Editing a minibinder against YbaB

The target is the DNA-binding protein YbaB from Pseudonocardiaceae.

Target sequence: MAHPFPVIGAGPDLREWRRMLLALRELSDTVTAAADSADGLITATVSARGELLDLWLDQRIYRRSDSARLAADITGTVREAACQARARVAAELDEMLRRTW

Starting binder sequence: MWEALEDVLEGLIILFENGPEKAEEIERKARSMVEDFASKYASSEEGRQALRILAKLLRKLIKSKTVSEEVKEIARSLLEIVEEALA

A model of the two together, with the target as the first chain:
């Protein structure tokens, strides 16, 4: 007996798409990365979703009088951490695809 | 950016599983989603990595033996968008 009506959709084959979607969500929720400023006085930790999770400042940073430069250094360190977090998601996805494709 | 890929994958799954009426309408909506994603993300290496993942998933769908030829034609159309953006 065969179904007389064709089914629009990718039943079993969309399982791989769903698996990838779930994996991407899990990685986005759990992956973080940290970056240090060039002088080592700032460490930022950012999630793969872009959330700043932690900002550490060395006590020596309070001796700086140039608040604009300090803000720029913090912003740059946060951006670097965010970039690293997204790159870690990409690396994990590439490994996953290598194993299954 | 990864959230954008999540949204595209989920949207395409919904269109292919619960899609409306006509294959032409499904294709139009799917193309719009992929074109928007590609235009926003093809200029960065991170975004290009996301596009490569989408391309691999589309190639897998095109090779499927359980998916209708209509869905495969749409997937080929989407793959063209992705490959052009990556060129």
């Amino acid at each position: 007996m065969a179904h007389p009506f064709p089914v629009i959709g990718a039943g079993p084959d969309l399982r791989e798409w769903r698996r990838m979607l779930l994996a991407l969500r899990e990685l986005s929720d759990t992956v973080t990365a940290a970056a240090d400023s060039a002088d080592g006085l700032i460490t930022a930790t950012v999630s793969a979703r872009g959330e700043l999770l932690d900002l550490w400042l060395d006590q020596r940073i309070y001796r700086r009088s140039d608040s604009a430069r300090l803000a720029a250094d913090i912003t740059g360190t946060v951006r670097e951490a965010a970039c690293q977090a997204r790159a870690r998601v990409a690396a994990e996805l590439d490994e996953m695809l290598r194993r299954t494709w | 950016m990864w959230e954008a890929l999540e949204d595209v994958l989920e949207g395409l799954i919904i269109l292919f599983e619960n899609g409306p009426e006509k294959a032409e309408e499904i294709e139009r909506k799917a193309r719009s989603m992929v074109e928007d994603f590609a235009s926003k993300y093809a200029s960065s290496e991170e975004g290009r990595q996301a596009l490569r993942i989408l391309a691999k998933l589309l190639r897998k769908l095109i090779k499927s033996k359980t998916v209708s030829e209509e869905v495969k034609e749409i997937a080929r159309s989407l793959l063209e968008i992705v490959e052009e953006a990556l060129a």

Every structure and outcome here reflects a computed view of the interface, not a laboratory measurement.

Problem: What does Glu46Phe, in the binder's third helix, do to the starting design?

Solution: Predicted binding is essentially unchanged, and the starting design remains the current lead. Glutamate lies against target Arg86 and forms a salt bridge with it. Phenylalanine keeps the contact without the charge, so the bridge may be dispensable, or the ring may compensate.

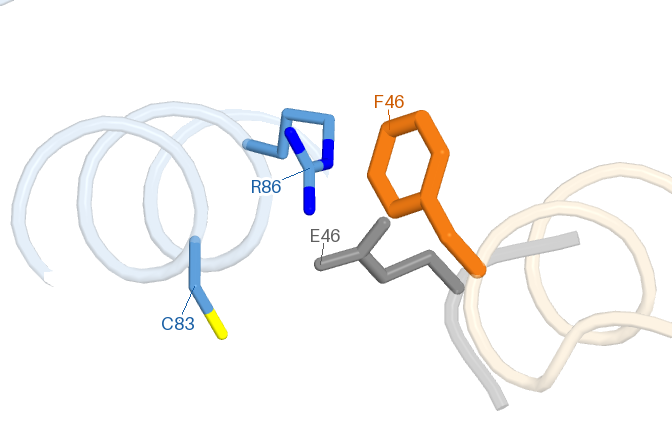
Glu46Phe beside target Cys83 and Arg86, with the old side chain gray, the new one orange and target residues blue. Only one of the repeated predictions is pictured each time, with dashes for its possible hydrogen bonds; a bond that most other predictions lack is treated as absent in the text.

Problem: How does a mutant with Trp2Ile and Glu10Phe, both in the first helix, fare?

Solution: It ranks worse and is set aside. Isoleucine retains tryptophan's contacts with target Leu24, Arg86 and Val89, but loses Ala90, Leu93 and a hydrogen bond to the Arg86 backbone. Binder Phe10 still meets target Leu21 but cannot form glutamate's salt bridge with Arg25. Either edit could be responsible.

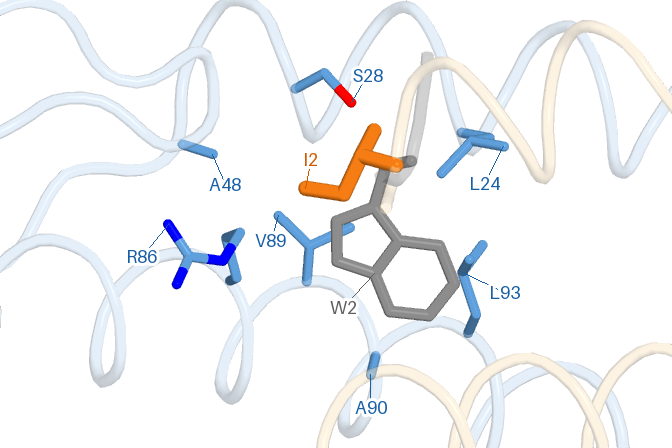
Trp2Ile among target Leu24, Arg86, Val89, Ala90 and Leu93.

Problem: What if Trp2Leu is paired with Ser64Gln, in the loop after the third helix?

Solution: Predicted binding is stronger, and this mutant becomes the current lead. Leucine, like isoleucine, keeps only target Leu24, Arg86 and Val89. Serine already hydrogen-bonds to target Asp13, but the longer glutamine reaches its backbone. Elsewhere, binder Ile53 gains contact with target Ala90 and Asp94, while binder Glu3 loses its salt bridge with target Arg49. This mutant alone cannot divide the credit between the edits.

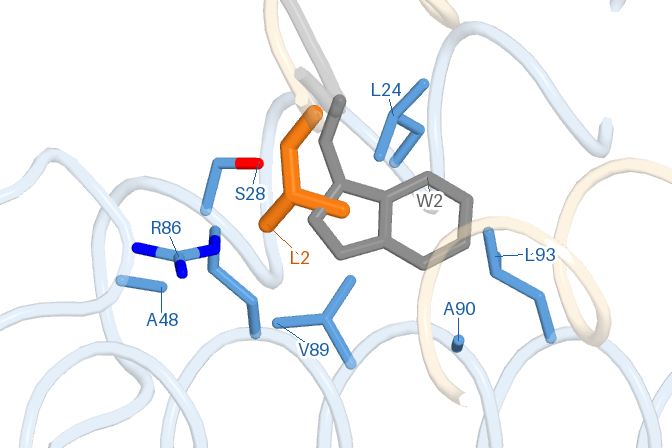
Trp2Leu with target Leu24, Arg86 and Val89 nearby.

Problem: Does Gly19Pro, in the loop after the first helix, make a difference?

Solution: The mutant ranks about level with the current lead, so glycine stays. Neither residue makes lasting contact with the target, and stiffening this loop appears to matter little.

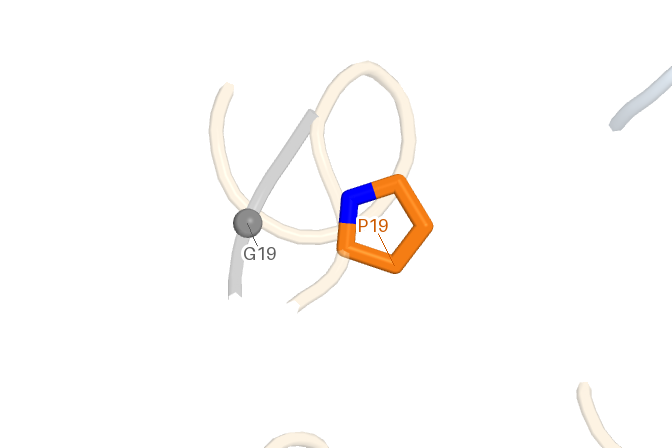
Gly19Pro, with no target residue near enough to show.

Problem: What follows from Leu57Ile, in the third helix?

Solution: The edit is predicted to stabilize the complex and joins the current lead. Both side chains touch target Trp17 and Leu97, but isoleucine trades Glu16 and Met20 for Trp101. Hydrogen bonds also appear between the binder's Leu9 backbone and target Trp17, and between binder Thr66 and target Asp13. Branching nearer the backbone may fit better between the target's tryptophans.

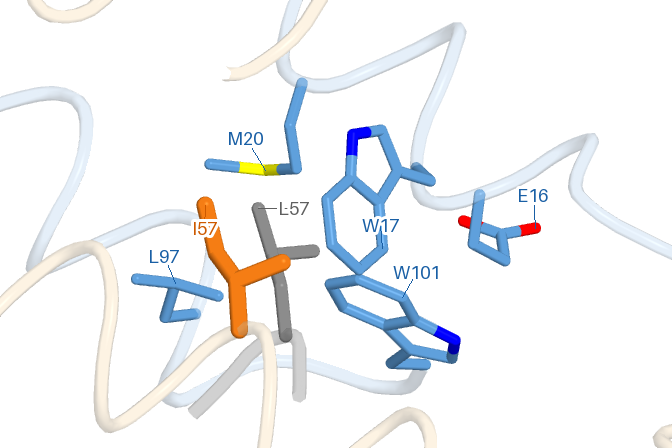
Leu57Ile amid target Glu16, Trp17, Met20, Leu97 and Trp101.

Problem: How do Gln49Arg, in the third helix, and Val67Ile, in the following loop, affect the design?

Solution: The mutant is predicted to bind more tightly, and both edits are carried forward. Binder Arg49 keeps glutamine's contact with target Ala90 and adds a salt bridge to Asp94. Binder Ile67 rests against target Asp13, which valine only grazes. Charge pairing and fuller packing are both plausible contributors.

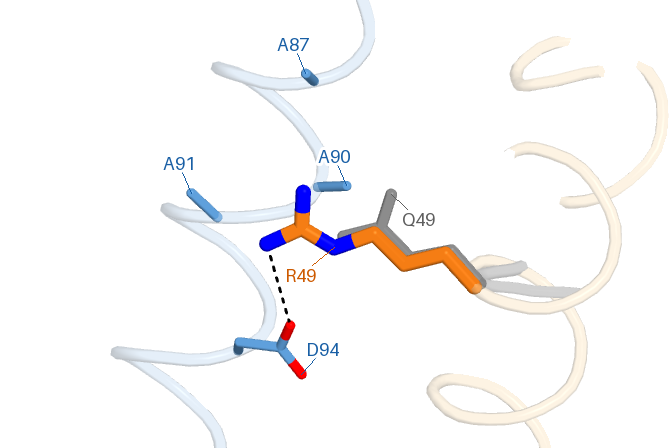
Gln49Arg near target Ala90 and Asp94.

Problem: What happens with Ile57Phe, which puts an aromatic ring in the third helix?

Solution: Predicted binding is weaker, so isoleucine stays. Phenylalanine keeps target Trp17 and Leu97 and gains a backbone hydrogen bond to Trp17, but exchanges Trp101 for Met20. The salt bridge from binder Arg49 to target Asp94 also disappears. Its contacts resemble leucine's, suggesting that shape matters more here than hydrophobic bulk.

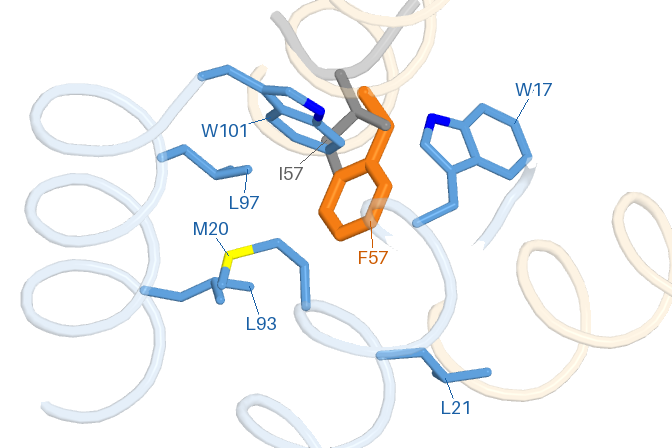
Ile57Phe surrounded by target Trp17, Met20, Leu97 and Trp101.

Problem: How does the third helix respond to Lys60Arg with Leu61Met?

Solution: The pair is computed to be unfavorable and is dropped. Lysine hydrogen-bonds to the backbone of target Leu97 and Thr100, whereas arginine bonds to that of Leu97 and Trp101. Methionine, like leucine, touches target Trp17. In the binder's loop, Gln64 loses a hydrogen bond to target Asp13 and Ile67 loses contact with it, so either edit may act indirectly.

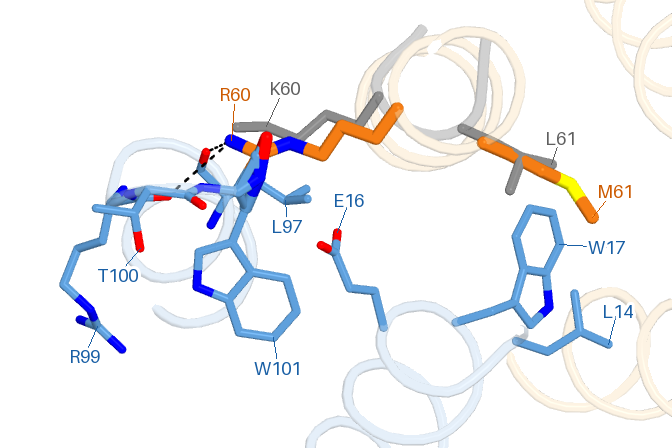
Lys60Arg and Leu61Met with target Trp17, Leu97, Thr100 and Trp101.

Problem: What is the effect of Glu17Ala, near the end of the first helix?

Solution: This mutant ranks worse than the current lead. Glutamate lies against target Leu14 and pairs with Arg18, while alanine only brushes Leu14 and has no charge to offer. The lost salt bridge and packing probably explain the decline.

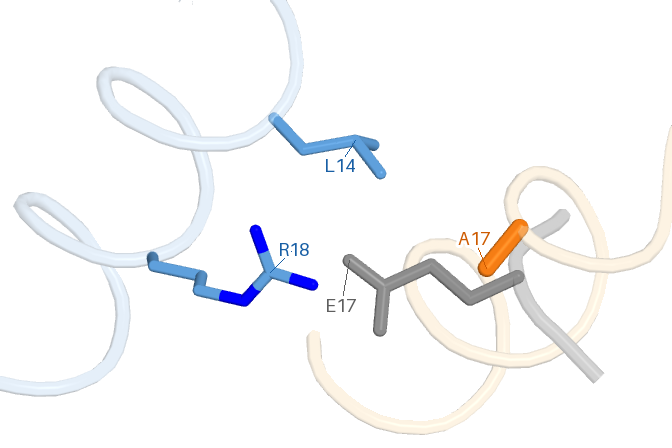
Glu17Ala opposite target Leu14 and Arg18.

Problem: What comes of combining Leu5Asp in the first helix with Arg49Lys in the third?

Solution: The mutant ranks far worse. It cannot be placed reliably on the target, so its contacts are unknown. Aspartate puts a charge where leucine met the hydrophobic target Leu24, while lysine preserves the charge that paired with target Asp94. Chemistry makes Leu5Asp the likelier cause, but the edits are not separated.

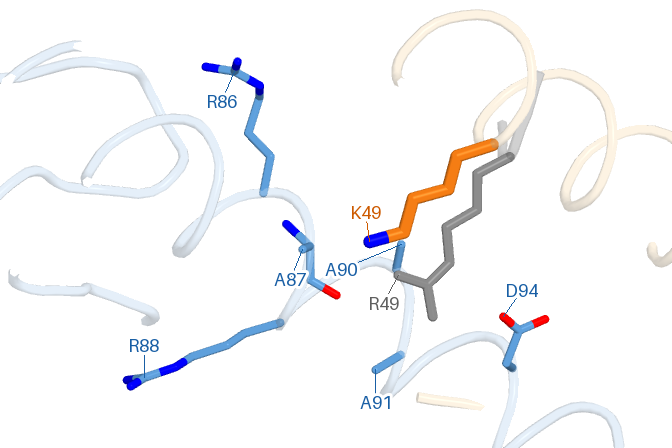
Arg49Lys, laid onto the earlier design's pose, near target Ala90 and Asp94.

Problem: How do Leu2Val and Leu5Trp, which redistribute bulk along the first helix, compare with the current lead?

Solution: Predicted binding is much weaker. Valine keeps target Arg86 but loses Leu24 and Val89. Tryptophan retains target Leu24 and adds Leu93, yet binder Glu6 loses its salt bridge with target Arg25. Extra bulk at one position apparently does not make up for less at the other.

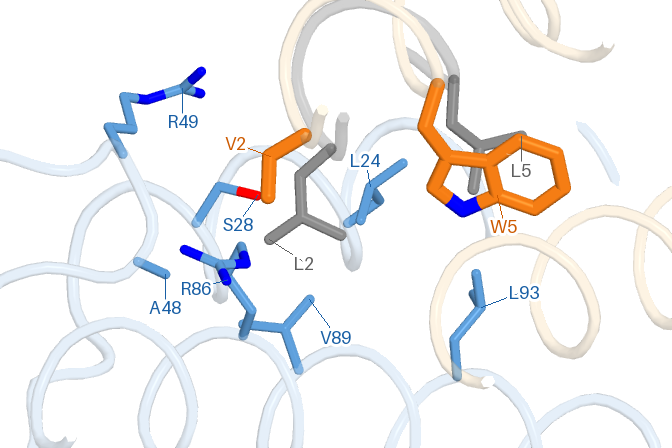
Leu2Val and Leu5Trp facing target Leu24, Arg86, Val89 and Leu93.

Problem: What about Lys60Phe, in the third helix, with Val71Met, in the fourth?

Solution: Together they are predicted to destabilize the complex greatly. Phenylalanine touches target Glu16 and Trp101 but cannot donate lysine's hydrogen bonds to the Leu97 and Thr100 backbone. Binder Val71 only skims target Pro12, and methionine finds no stable partner, so suspicion falls on position 60.

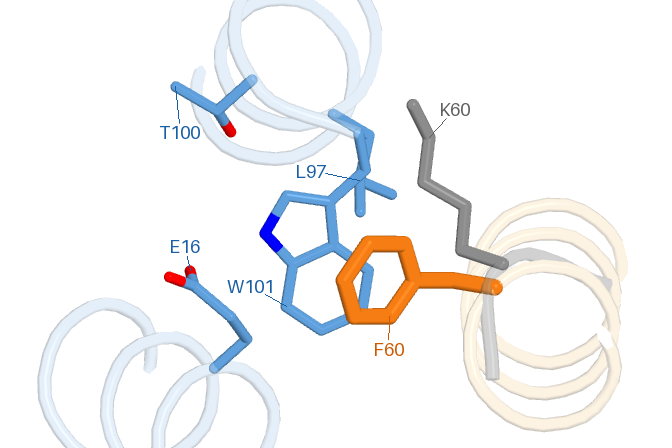
Lys60Phe beside target Glu16, Leu97, Thr100 and Trp101.

Problem: How does Lys60Trp fare as a single edit?

Solution: It ranks far worse. Tryptophan also lies against target Glu16 and Trp101 and forfeits the backbone hydrogen bonds, while binder Arg49 loses its bridge to target Asp94. With position 60 isolated, the likely lesson is that lysine's slim chain and amino group suit the exposed carbonyls at the end of the target's helix.

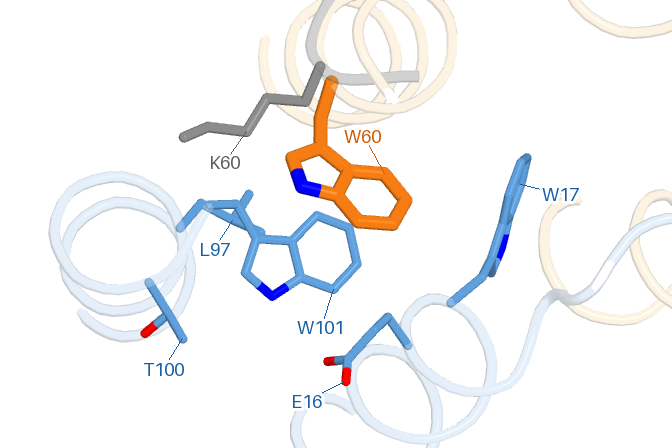
Lys60Trp near target Glu16, Leu97, Thr100 and Trp101.

Problem: What results from Leu9Glu, midway along the first helix, plus the loop edit Ser68Phe?

Solution: The mutant is predicted to bind far more weakly, and it adopts a different pose. Leucine nestles against target Trp17 and Leu21, whereas glutamate forms a salt bridge with Arg18 instead. Neither residue at binder position 68 engages the target consistently. A charge in the hydrophobic patch is the more plausible cause, though it is not isolated.

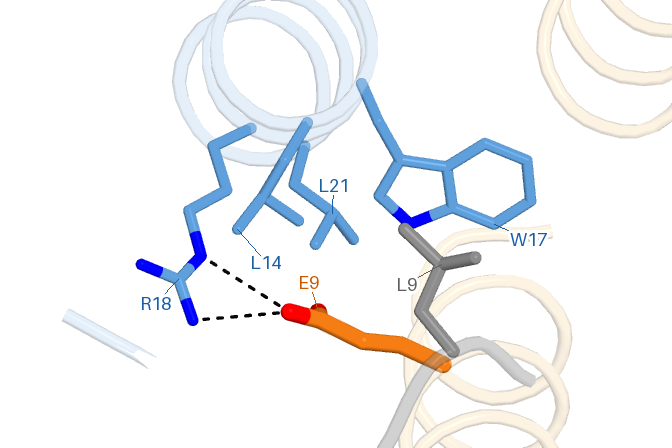
Leu9Glu, with the old binder laid onto the new pose, near target Trp17, Arg18 and Leu21.

Problem: What does Leu9Tyr do at the same site?

Solution: The edit is computed to be strongly unfavorable. Tyrosine keeps target Trp17 and Leu21, adds Met20 and hydrogen-bonds to the Trp17 backbone, so its own contacts do not explain the result. However, binder Leu2, Leu12 and Glu17 lose contact with target Leu24, Trp17 and Leu14, respectively. The larger ring may disturb how the whole helix sits.

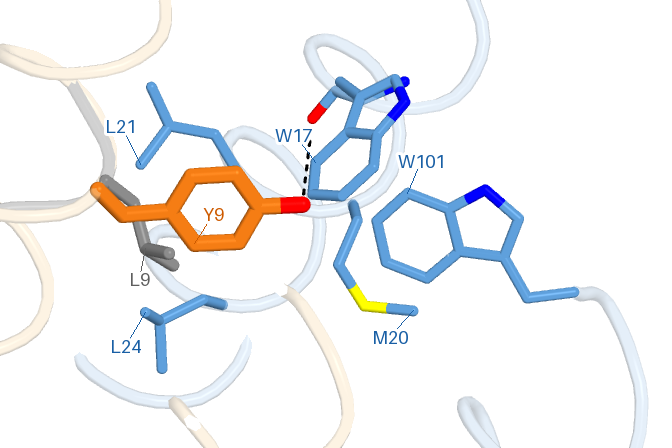
Leu9Tyr among target Trp17, Met20, Leu21 and Leu24.

Problem: What happens when Gln64Ser restores the starting residue in the loop?

Solution: Predicted binding is far weaker, so glutamine stays. Glutamine hydrogen-bonds to both the backbone and side chain of target Asp13. Serine misses the backbone, and binder Thr66 also loses its hold on Asp13. Glutamine's reach seems to anchor the loop, suggesting that it contributed to the earlier gain alongside Trp2Leu.

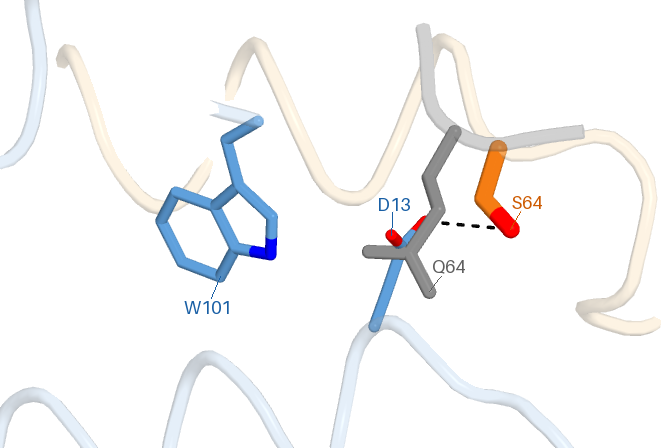
Gln64Ser with target Asp13 and Trp101.

The best design carries Trp2Leu, Gln49Arg, Leu57Ile, Ser64Gln and Val67Ile. It ranks far better than the start, and its interface is predicted with confidence.

Final binder sequence: MLEALEDVLEGLIILFENGPEKAEEIERKARSMVEDFASKYASSEEGRRALRILAKILRKLIKQKTISEEVKEIARSLLEIVEEALA

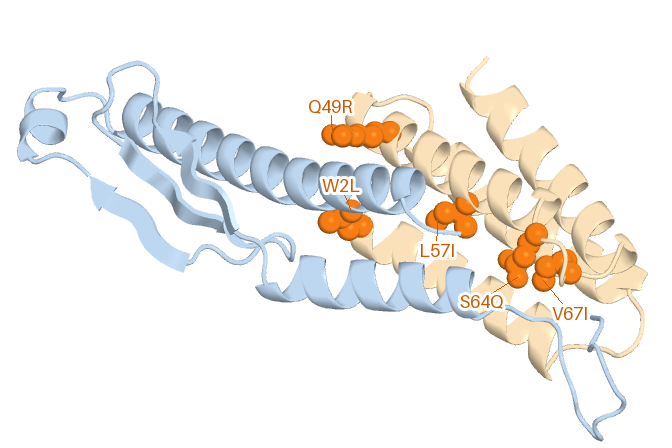
The final complex, with the target pale blue, the binder pale orange and side chains that differ from the start as orange spheres.

Against this target, the predictions favor medium-sized aliphatic side chains at the heart of the interface. Binder Leu2, Leu5 and Leu9 cover target Trp17, Leu21, Leu24 and Val89, while binder Ile57 fits among target Trp17, Leu97 and Trp101.

Around that core, they favor complementary charges and hydrogen bonds. Binder Glu6, Glu10 and Glu17 face target Arg18, Arg25 and Arg49, and the binder's own Arg49 pairs with target Asp94. Binder Lys60 meets the target backbone at Leu97 and Thr100, while binder Gln64, Thr66 and Ile67 gather around target Asp13.

The predictions argue against aromatic rings at binder positions 9, 57 and 60, and against shortening Glu17 or Gln64. Less directly, because the evidence comes from paired edits, they also discourage acidic residues at positions 5 and 9.